# Tuning a nanobody against a Rufibacter STAS/SEC14 protein

The target is a STAS/SEC14 domain-containing protein from Rufibacter, possibly one domain of it: MPIQLPFVYYQSHAFTIQYDEARSLGMAIWRGKFSKSDLQEAFLILIHVIDKYRLTRWLADDRKMKSMSEEERNWVFENVVPALLSGPLRRMAILPSEDAKQVEDIDHLVERAGDLGDFALRNFGSEEEALEWLMQE

The binder is a nanobody (VHH), which starts as: QVQLQESGGGLVQAGGSLRLSCAASGSTDNIYAMGWYRQAPGKLRELVAAITTGGSAIYADSVKGRFTISRDNAKNTVYLQMNSLKAEDTAVYYCNAKSIVDTETYSYWGQGTQVTVSS

Modelled complex:
Amino acid sequence: MPIQLPFVYYQSHAFTIQYDEARSLGMAIWRGKFSKSDLQEAFLILIHVIDKYRLTRWLADDRKMKSMSEEERNWVFENVVPALLSGPLRRMAILPSEDAKQVEDIDHLVERAGDLGDFALRNFGSEEEALEWLMQE
Amino acid sequence: QVQLQESGGGLVQAGGSLRLSCAASGSTDNIYAMGWYRQAPGKLRELVAAITTGGSAIYADSVKGRFTISRDNAKNTVYLQMNSLKAEDTAVYYCNAKSIVDTETYSYWGQGTQVTVSS
């Protein structure tokens, strides 16, 4: 049941980015704990892929991702959240982490962001439900 | 291979401004981001600012609001406008370009340019 998109844009031990331009869909699979510099690089690549292919849908597979430090969360809020909201993405589905603290980190970021406008973000317990929601008109 | 030509460093009084520039040449088609890192004596090299080819920028917390990164895609050149400079901004500033080929990332670095902010 693992989702695989037809193209791999980037792959490392810590994260993988795949995309399907025909479905306007990207996916990131995150693994482990990231330093601040790892996060900076990962988000630069992610923002670039979204912009390059004008992707409107994103699946964040956070299941193996660990929590962030306060400094890392603040950096993400100040740099990454605005970039995502100002770009072409309209829907992000999250497969929540097994690490409860990472889930709390994400919930806190969403709460701080407030009104997301036309950008929709939802958690899902299964890949199939996440994809079904992402592909709705 | 990517070559980086940087300029614009120097000595400036606190509160002053400098503008760094960096032009990339060579195999530039796969560059996805360019920017600057800095390293002060006895410290680790840290990100200052970076910009994607699509124009999305990120900044270190310590420079946000004072520094602005911009990009001229036609020239493969990035600029760092540094305003309201402080003594703690004193460092060697290195231009960086990042590329991705066959799912692997590569970094290219300039020679560095000294920025010194006097009190």

The site has two parts. Target helices supply Gln40, Glu41, Leu44, Ile45, Ile47 and His48, along with Glu71, Trp75, Glu78 and Asn79, while a strand supplies Val8, Tyr9, Tyr10 and Gln11. At the start, the nanobody's CDR1, CDR2 and framework meet the helices, and CDR3 lies against the strand. Residues are numbered sequentially along each chain, not by an antibody scheme.

Every structure and change in binding described here is a computational prediction, not an experimental observation. Each candidate carries one mutation and is compared with the reference, meaning the best design so far.

## Thr103Val

The binder's Thr103, in CDR3, rests on target Val8, Tyr9 and Tyr10, and its backbone hydrogen-bonds to that of Gln11. With valine in its place, predicted affinity falls sharply.

No reliable binding pose emerges. Valine is nearly the shape of threonine but has a methyl in place of the hydroxyl, which suggests that a polar group is useful beside this strand. The starting design remains the reference.

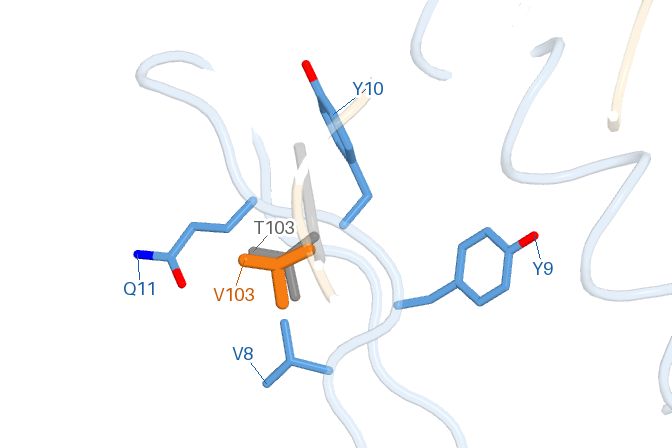
Thr103Val beside target Val8, Tyr9, Tyr10 and Gln11, with the old side chain in gray, the new one in orange and target residues in blue. Each close-up shows one of several predicted models, with close polar atoms joined by dashes; some don't hold up in repeat predictions, and the text doesn't count them.

## Tyr32Gln

In CDR1, Tyr32 covers the target's Leu44, Ile45 and His48. Replacing it with glutamine is computed to be strongly unfavorable.

The model cannot place this candidate with confidence. A flexible amide is probably a poor substitute for a broad ring on such a largely nonpolar patch, and Tyr32 stays.

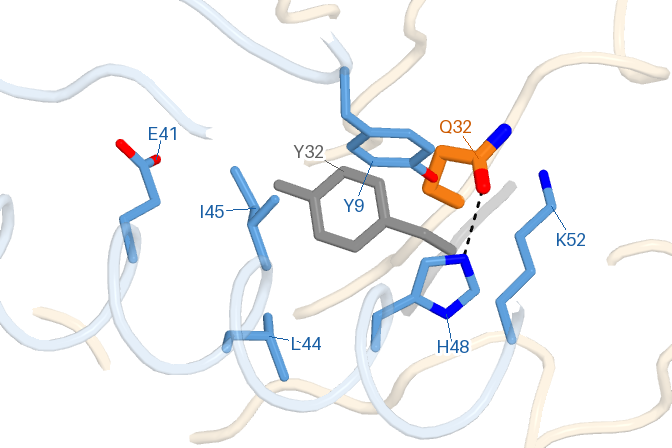
Tyr32Gln with target Tyr9, Glu41, Leu44, Ile45, His48 and Lys52.

## Thr52Trp

Thr52, in CDR2, only grazes target Leu44, Ile47 and His48. Tryptophan here is predicted to be very damaging.

The binding pose becomes uncertain. A light contact need not mean there is room to spare, and the indole may simply be too large for the gap. The mutation is dropped.

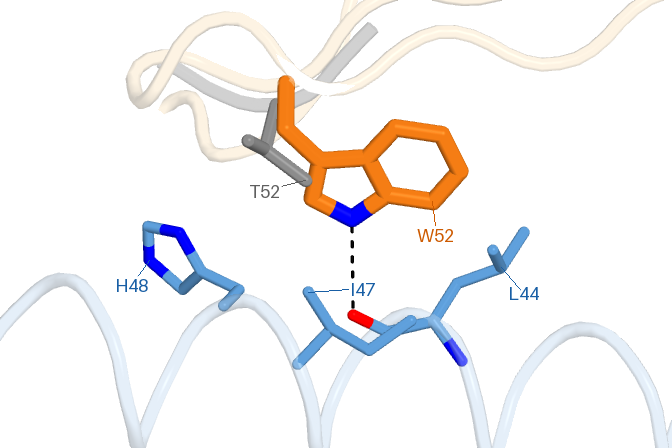
Thr52Trp near target Leu44, Ile47 and His48.

## Thr52Asp

The same threonine, at the fringe of target Leu44, Ile47 and His48, now becomes aspartate. This is expected to hurt a great deal.

Again there is no dependable pose. Aspartate is small, so bulk cannot be the whole story at this position. Its charge may be costly next to nonpolar side chains, and threonine's branched shape may also support CDR2.

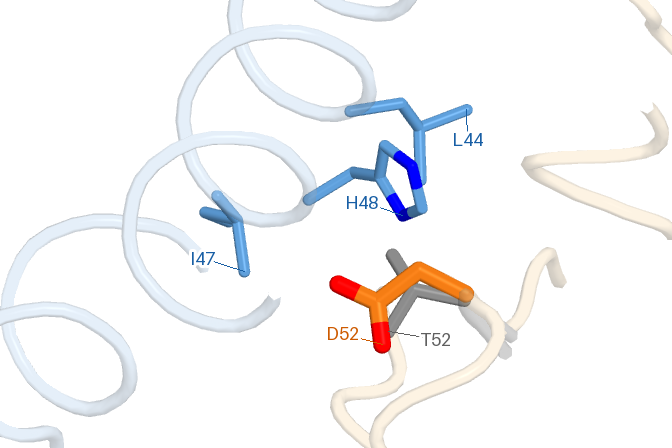
Thr52Asp laid onto the earlier design's pose, with target Leu44, Ile47 and His48.

## Tyr32Lys

This candidate swaps the binder's Tyr32 ring, which lies over target Leu44, Ile45 and His48, for lysine. Predicted affinity drops steeply.

As with glutamine, the model settles on no convincing complex. Both replacements are flexible chains with polar tips, so the shared problem is probably the loss of a flat packing surface. The reference is unchanged.

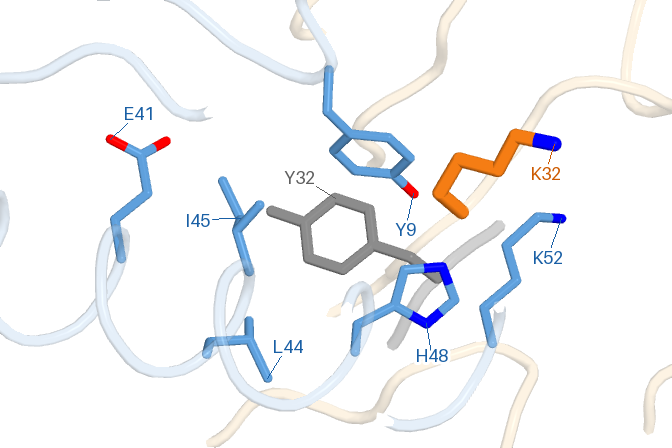
Tyr32Lys with target Tyr9, Glu41, Leu44, Ile45, His48 and Lys52.

## Thr52Gln

Glutamine is next at binder position 52, where threonine brushes target Leu44, Ile47 and His48. The change is computed to be highly unfavorable.

This pose, too, is unresolved. Aromatic, acidic and neutral polar replacements have all fared badly, which points to a need for threonine's compact, branched shape. Its sparse contacts alone would not have suggested that.

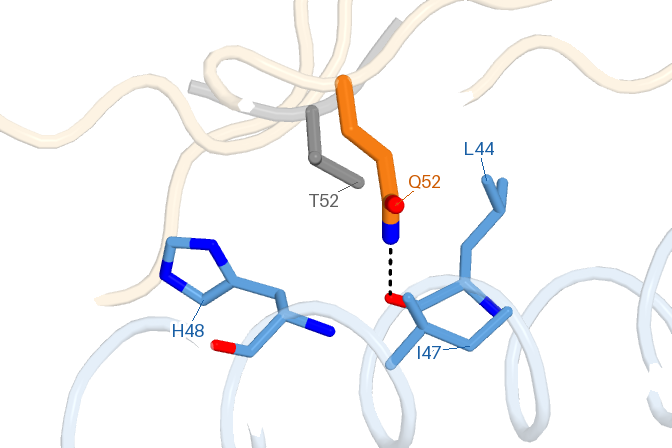
Thr52Gln near target Leu44, Ile47 and His48.

## Thr103His

Back in CDR3, histidine replaces the threonine that sits on target Val8, Tyr9 and Tyr10 and pairs its backbone with Gln11. Predicted affinity rises.

His103 packs against Val8 and hydrogen-bonds to the backbone of Val8 and Tyr9, though the Gln11 pairing no longer appears. Elsewhere, binder Lys98 gains contact with target Leu44, while binder Lys64 loses its salt bridge to Glu78 and binder Asp61 comes near that same acid.

The new hydrogen bonds plausibly outweigh those costs. Imidazole can satisfy exposed backbone groups, as valine's side chain cannot. This candidate becomes the reference.

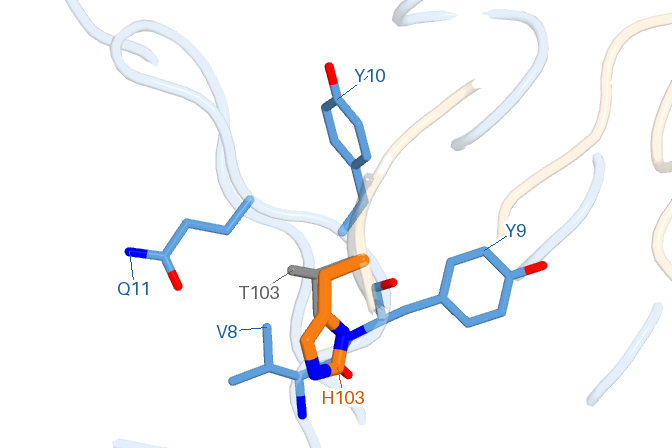
Thr103His beside target Val8, Tyr9, Tyr10 and Gln11.

## Ala50Ile

Ala50, in CDR2, sets its methyl against target Leu44. Enlarging it to isoleucine is predicted to be severely damaging.

Ile50 still touches Leu44, so the contacts do not explain the loss. One possibility is crowding: several binder residues converge on this leucine, and a larger one could push its neighbors out of position. Alanine is kept.

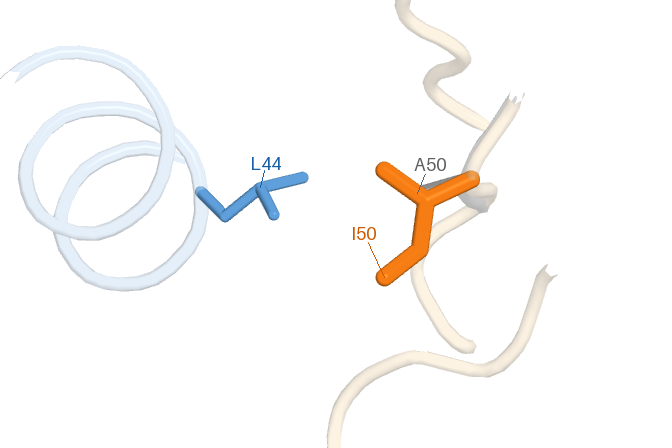
Ala50Ile against target Leu44.

## Tyr59Thr

The backbone of CDR2's Tyr59 hydrogen-bonds to target Trp75 and Asn79. A threonine at this position is expected to hurt.

Thr59 keeps the bond to Asn79 but not the one to Trp75. Binder Lys64 regains its salt bridge with Glu78, and binder Asp61 moves away from target Glu71, yet these apparent electrostatic gains are not enough. The tyrosine side chain may help hold its own backbone in place for bonding, and it remains in the reference.

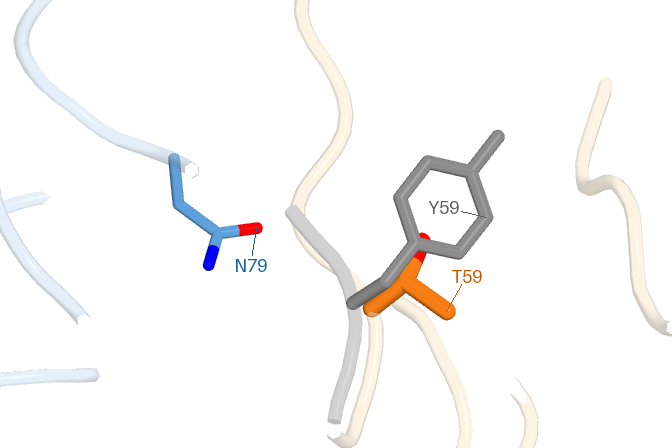
Tyr59Thr beside target Asn79.

## Ala33Thr

Ala33, in CDR1, is another small residue in contact with target Leu44. When it becomes threonine, predicted affinity falls a long way.

The candidate has no well-defined pose. Echoing Ala50Ile, the result suggests a tight fit around Leu44, with little space for a branch or an unpaired hydroxyl. It is not carried forward.

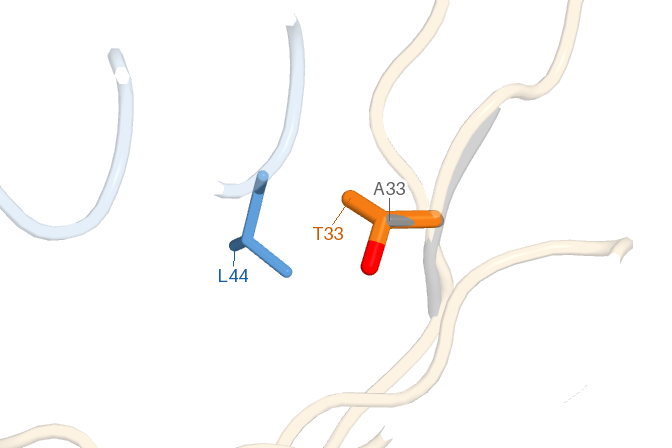
Ala33Thr against target Leu44.

## Thr105Leu

In CDR3, Thr105 leans on target Tyr10 and hydrogen-bonds to Glu41. The switch to leucine is computed to be favorable.

Leu105 gives up that hydrogen bond and packs on both Tyr10 and Glu41. Around it, binder Lys98 forms a salt bridge with Glu41 and binder Ile100 reaches target Ile45. His103 gains the backbone pairing with Gln11 while losing its bond to Tyr9.

Leucine probably fills the space between strand and helix better, leaving the acid's charge to Lys98. The reference now carries Thr103His + Thr105Leu.

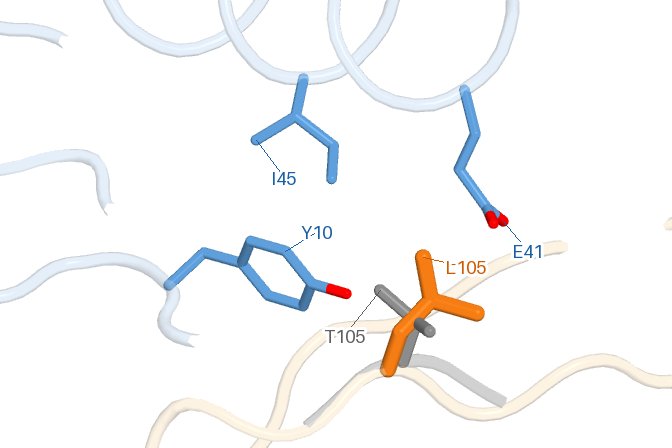
Thr105Leu among target Tyr10, Glu41 and Ile45.

## Leu105Arg

The newly placed Leu105, lying against target Tyr10 and Glu41, is changed to arginine. This is predicted to be damaging.

Arg105 touches both residues and adds a salt bridge to Glu41, and binder Tyr37 also hydrogen-bonds to that acid. More polar contacts do not guarantee a better design. Glu41 already has Lys98 as a partner, so another cation may not repay the cost of shedding water and losing leucine's fit.

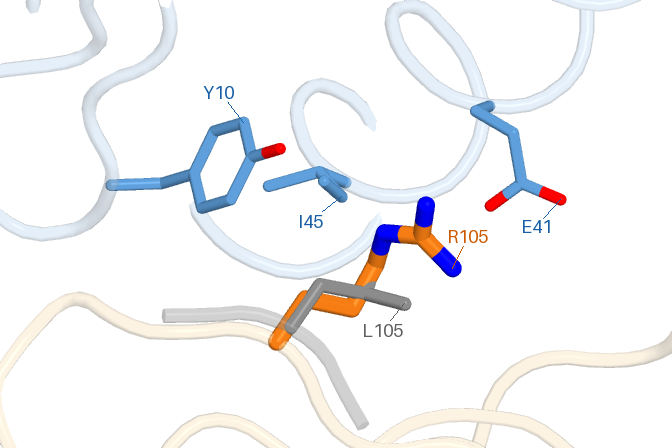
Leu105Arg among target Tyr10, Glu41 and Ile45.

## Leu105Ile

Here the binder's Leu105 gives way to its isomer, isoleucine, at the spot between target Tyr10 and Glu41. Predicted affinity falls.

Ile105 keeps both contacts and reaches Ile45, but binder Ile100 loses its hold on Ile45, and His103 no longer pairs with the Gln11 backbone. Branching closer to the main chain seems to shift CDR3, so hydrophobicity alone is not sufficient. Leucine stays.

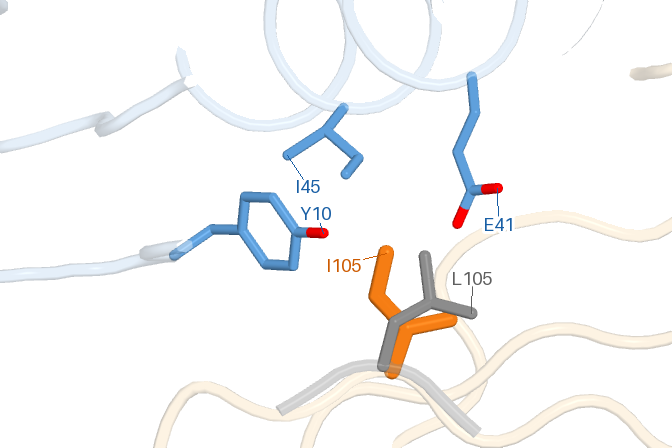
Leu105Ile among target Tyr10, Glu41 and Ile45.

## Lys98Tyr

Lys98, in CDR3, makes a salt bridge with target Glu41 in the reference. Mutating it to tyrosine is computed to be unfavorable.

Tyr98 lies against Glu41 but cannot balance its charge, and binder Ala33 loses contact with target Leu44. The missing ion pair and the ring's bulk could both contribute. Lysine is retained.

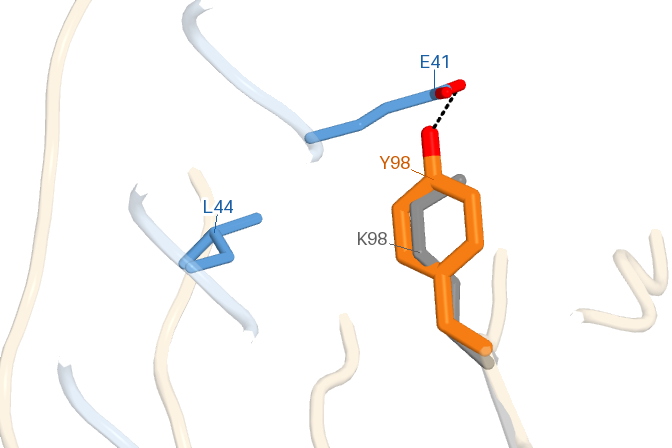
Lys98Tyr near target Glu41 and Leu44.

## Leu105His

Histidine takes the place of binder Leu105 and its packing on target Tyr10 and Glu41. The mutation is expected to hurt.

His105 preserves those contacts and hydrogen-bonds to Glu41, but the backbone link from His103 to Gln11 disappears, as it does with isoleucine. Threonine, arginine and histidine all offer Glu41 a polar partner and all trail leucine, so nonpolar fit appears to matter more here.

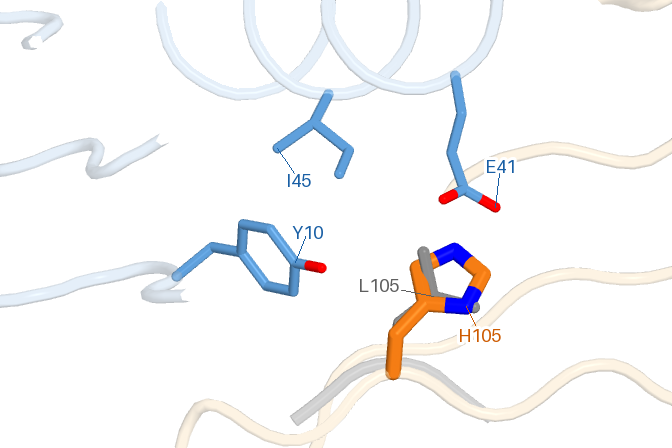
Leu105His among target Tyr10, Glu41 and Ile45.

## Ala50Pro

The binder's Ala50, which touches target Leu44, becomes proline. Predicted affinity goes down.

Pro50 still meets Leu44, and binder Asp61 is no longer close to target Glu71, neither of which explains the decline. Proline adds bulk and removes a backbone NH, so it may crowd the contact or strain the binder. As with isoleucine, the reference keeps alanine.

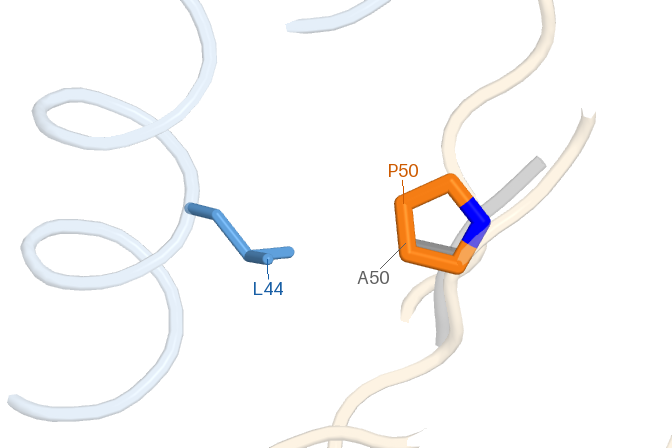
Ala50Pro against target Leu44.

## Ser107Asp

Ser107, in CDR3, has no consistent contact with the target. Aspartate here is predicted to be advantageous.

Its only new interaction with the target is proximity to Glu41, a like charge that would ordinarily repel, so the contacts do not account for the gain. Asp107 might steady CDR3 or help orient Lys98, but that is conjecture. It joins His103 and Leu105 in the reference.

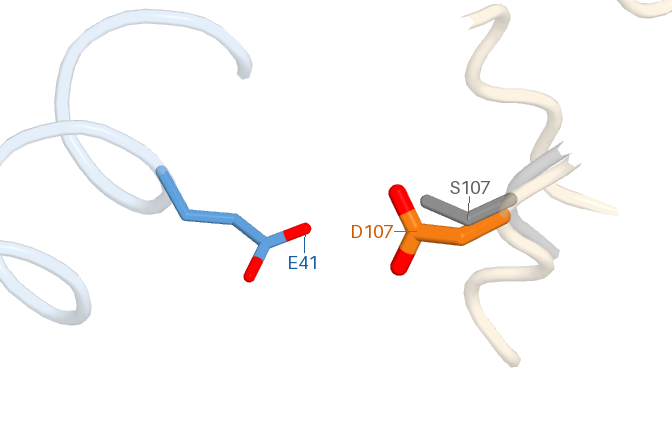
Ser107Asp near target Glu41.

## His103Pro

The binder's His103 packs on target Val8, hydrogen-bonds to its backbone and pairs main chains with Gln11. Proline at this position is computed to be strongly unfavorable.

Pro103 only skims Val8, Tyr9, Tyr10 and Gln11, and the hydrogen bonds are gone. Like valine it has no polar side chain, and it also lacks a backbone NH, which probably leaves it ill suited to this strand. The reference stands.

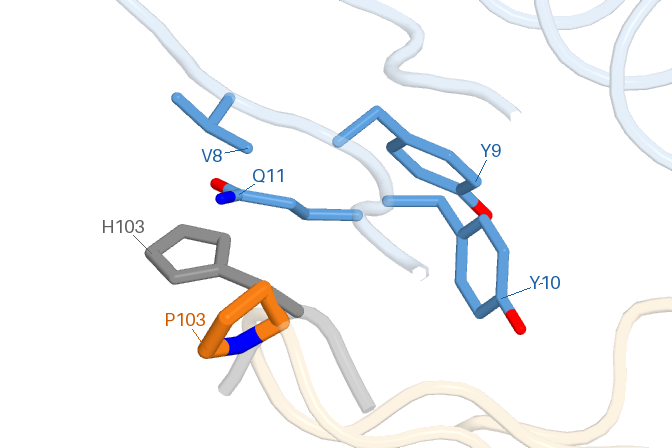
His103Pro beside target Val8, Tyr9, Tyr10 and Gln11.

## What this target wants

The best design overall is Thr103His + Thr105Leu + Ser107Asp, with a confidently modelled interface and a predicted affinity far above that of the start.

Its sequence is: QVQLQESGGGLVQAGGSLRLSCAASGSTDNIYAMGWYRQAPGKLRELVAAITTGGSAIYADSVKGRFTISRDNAKNTVYLQMNSLKAEDTAVYYCNAKSIVDHELYDYWGQGTQVTVSS

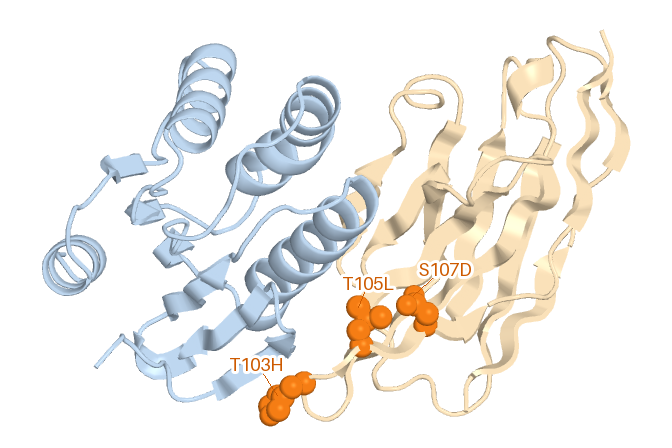
The whole final complex, with the target in pale blue, the binder in pale orange and side chains that differ from the start as orange spheres.

The predictions favor a close fit around target Leu44. That means an aromatic ring at binder position 32, spanning Leu44, Ile45 and His48, with small alanines at 33 and 50 and a compact threonine at 52. Tyrosine is preferred over threonine at 59, where the backbone bonds to target Trp75 and Asn79. Binder Leu47, Ile58, Lys64 and Ile100 also make contacts, but their preferences are untested.

In CDR3, the predictions favor histidine at 103 to hydrogen-bond with the target strand, leucine at 105 to pack on Tyr10, Glu41 and Ile45, and lysine at 98 to pair with Glu41. Aspartate is favored at 107, for reasons that remain unclear.

They argue against extra bulk around Leu44, flexible polar replacements for Tyr32, valine or proline at 103, and trading Leu105 for its isomer or for another polar contact with Glu41.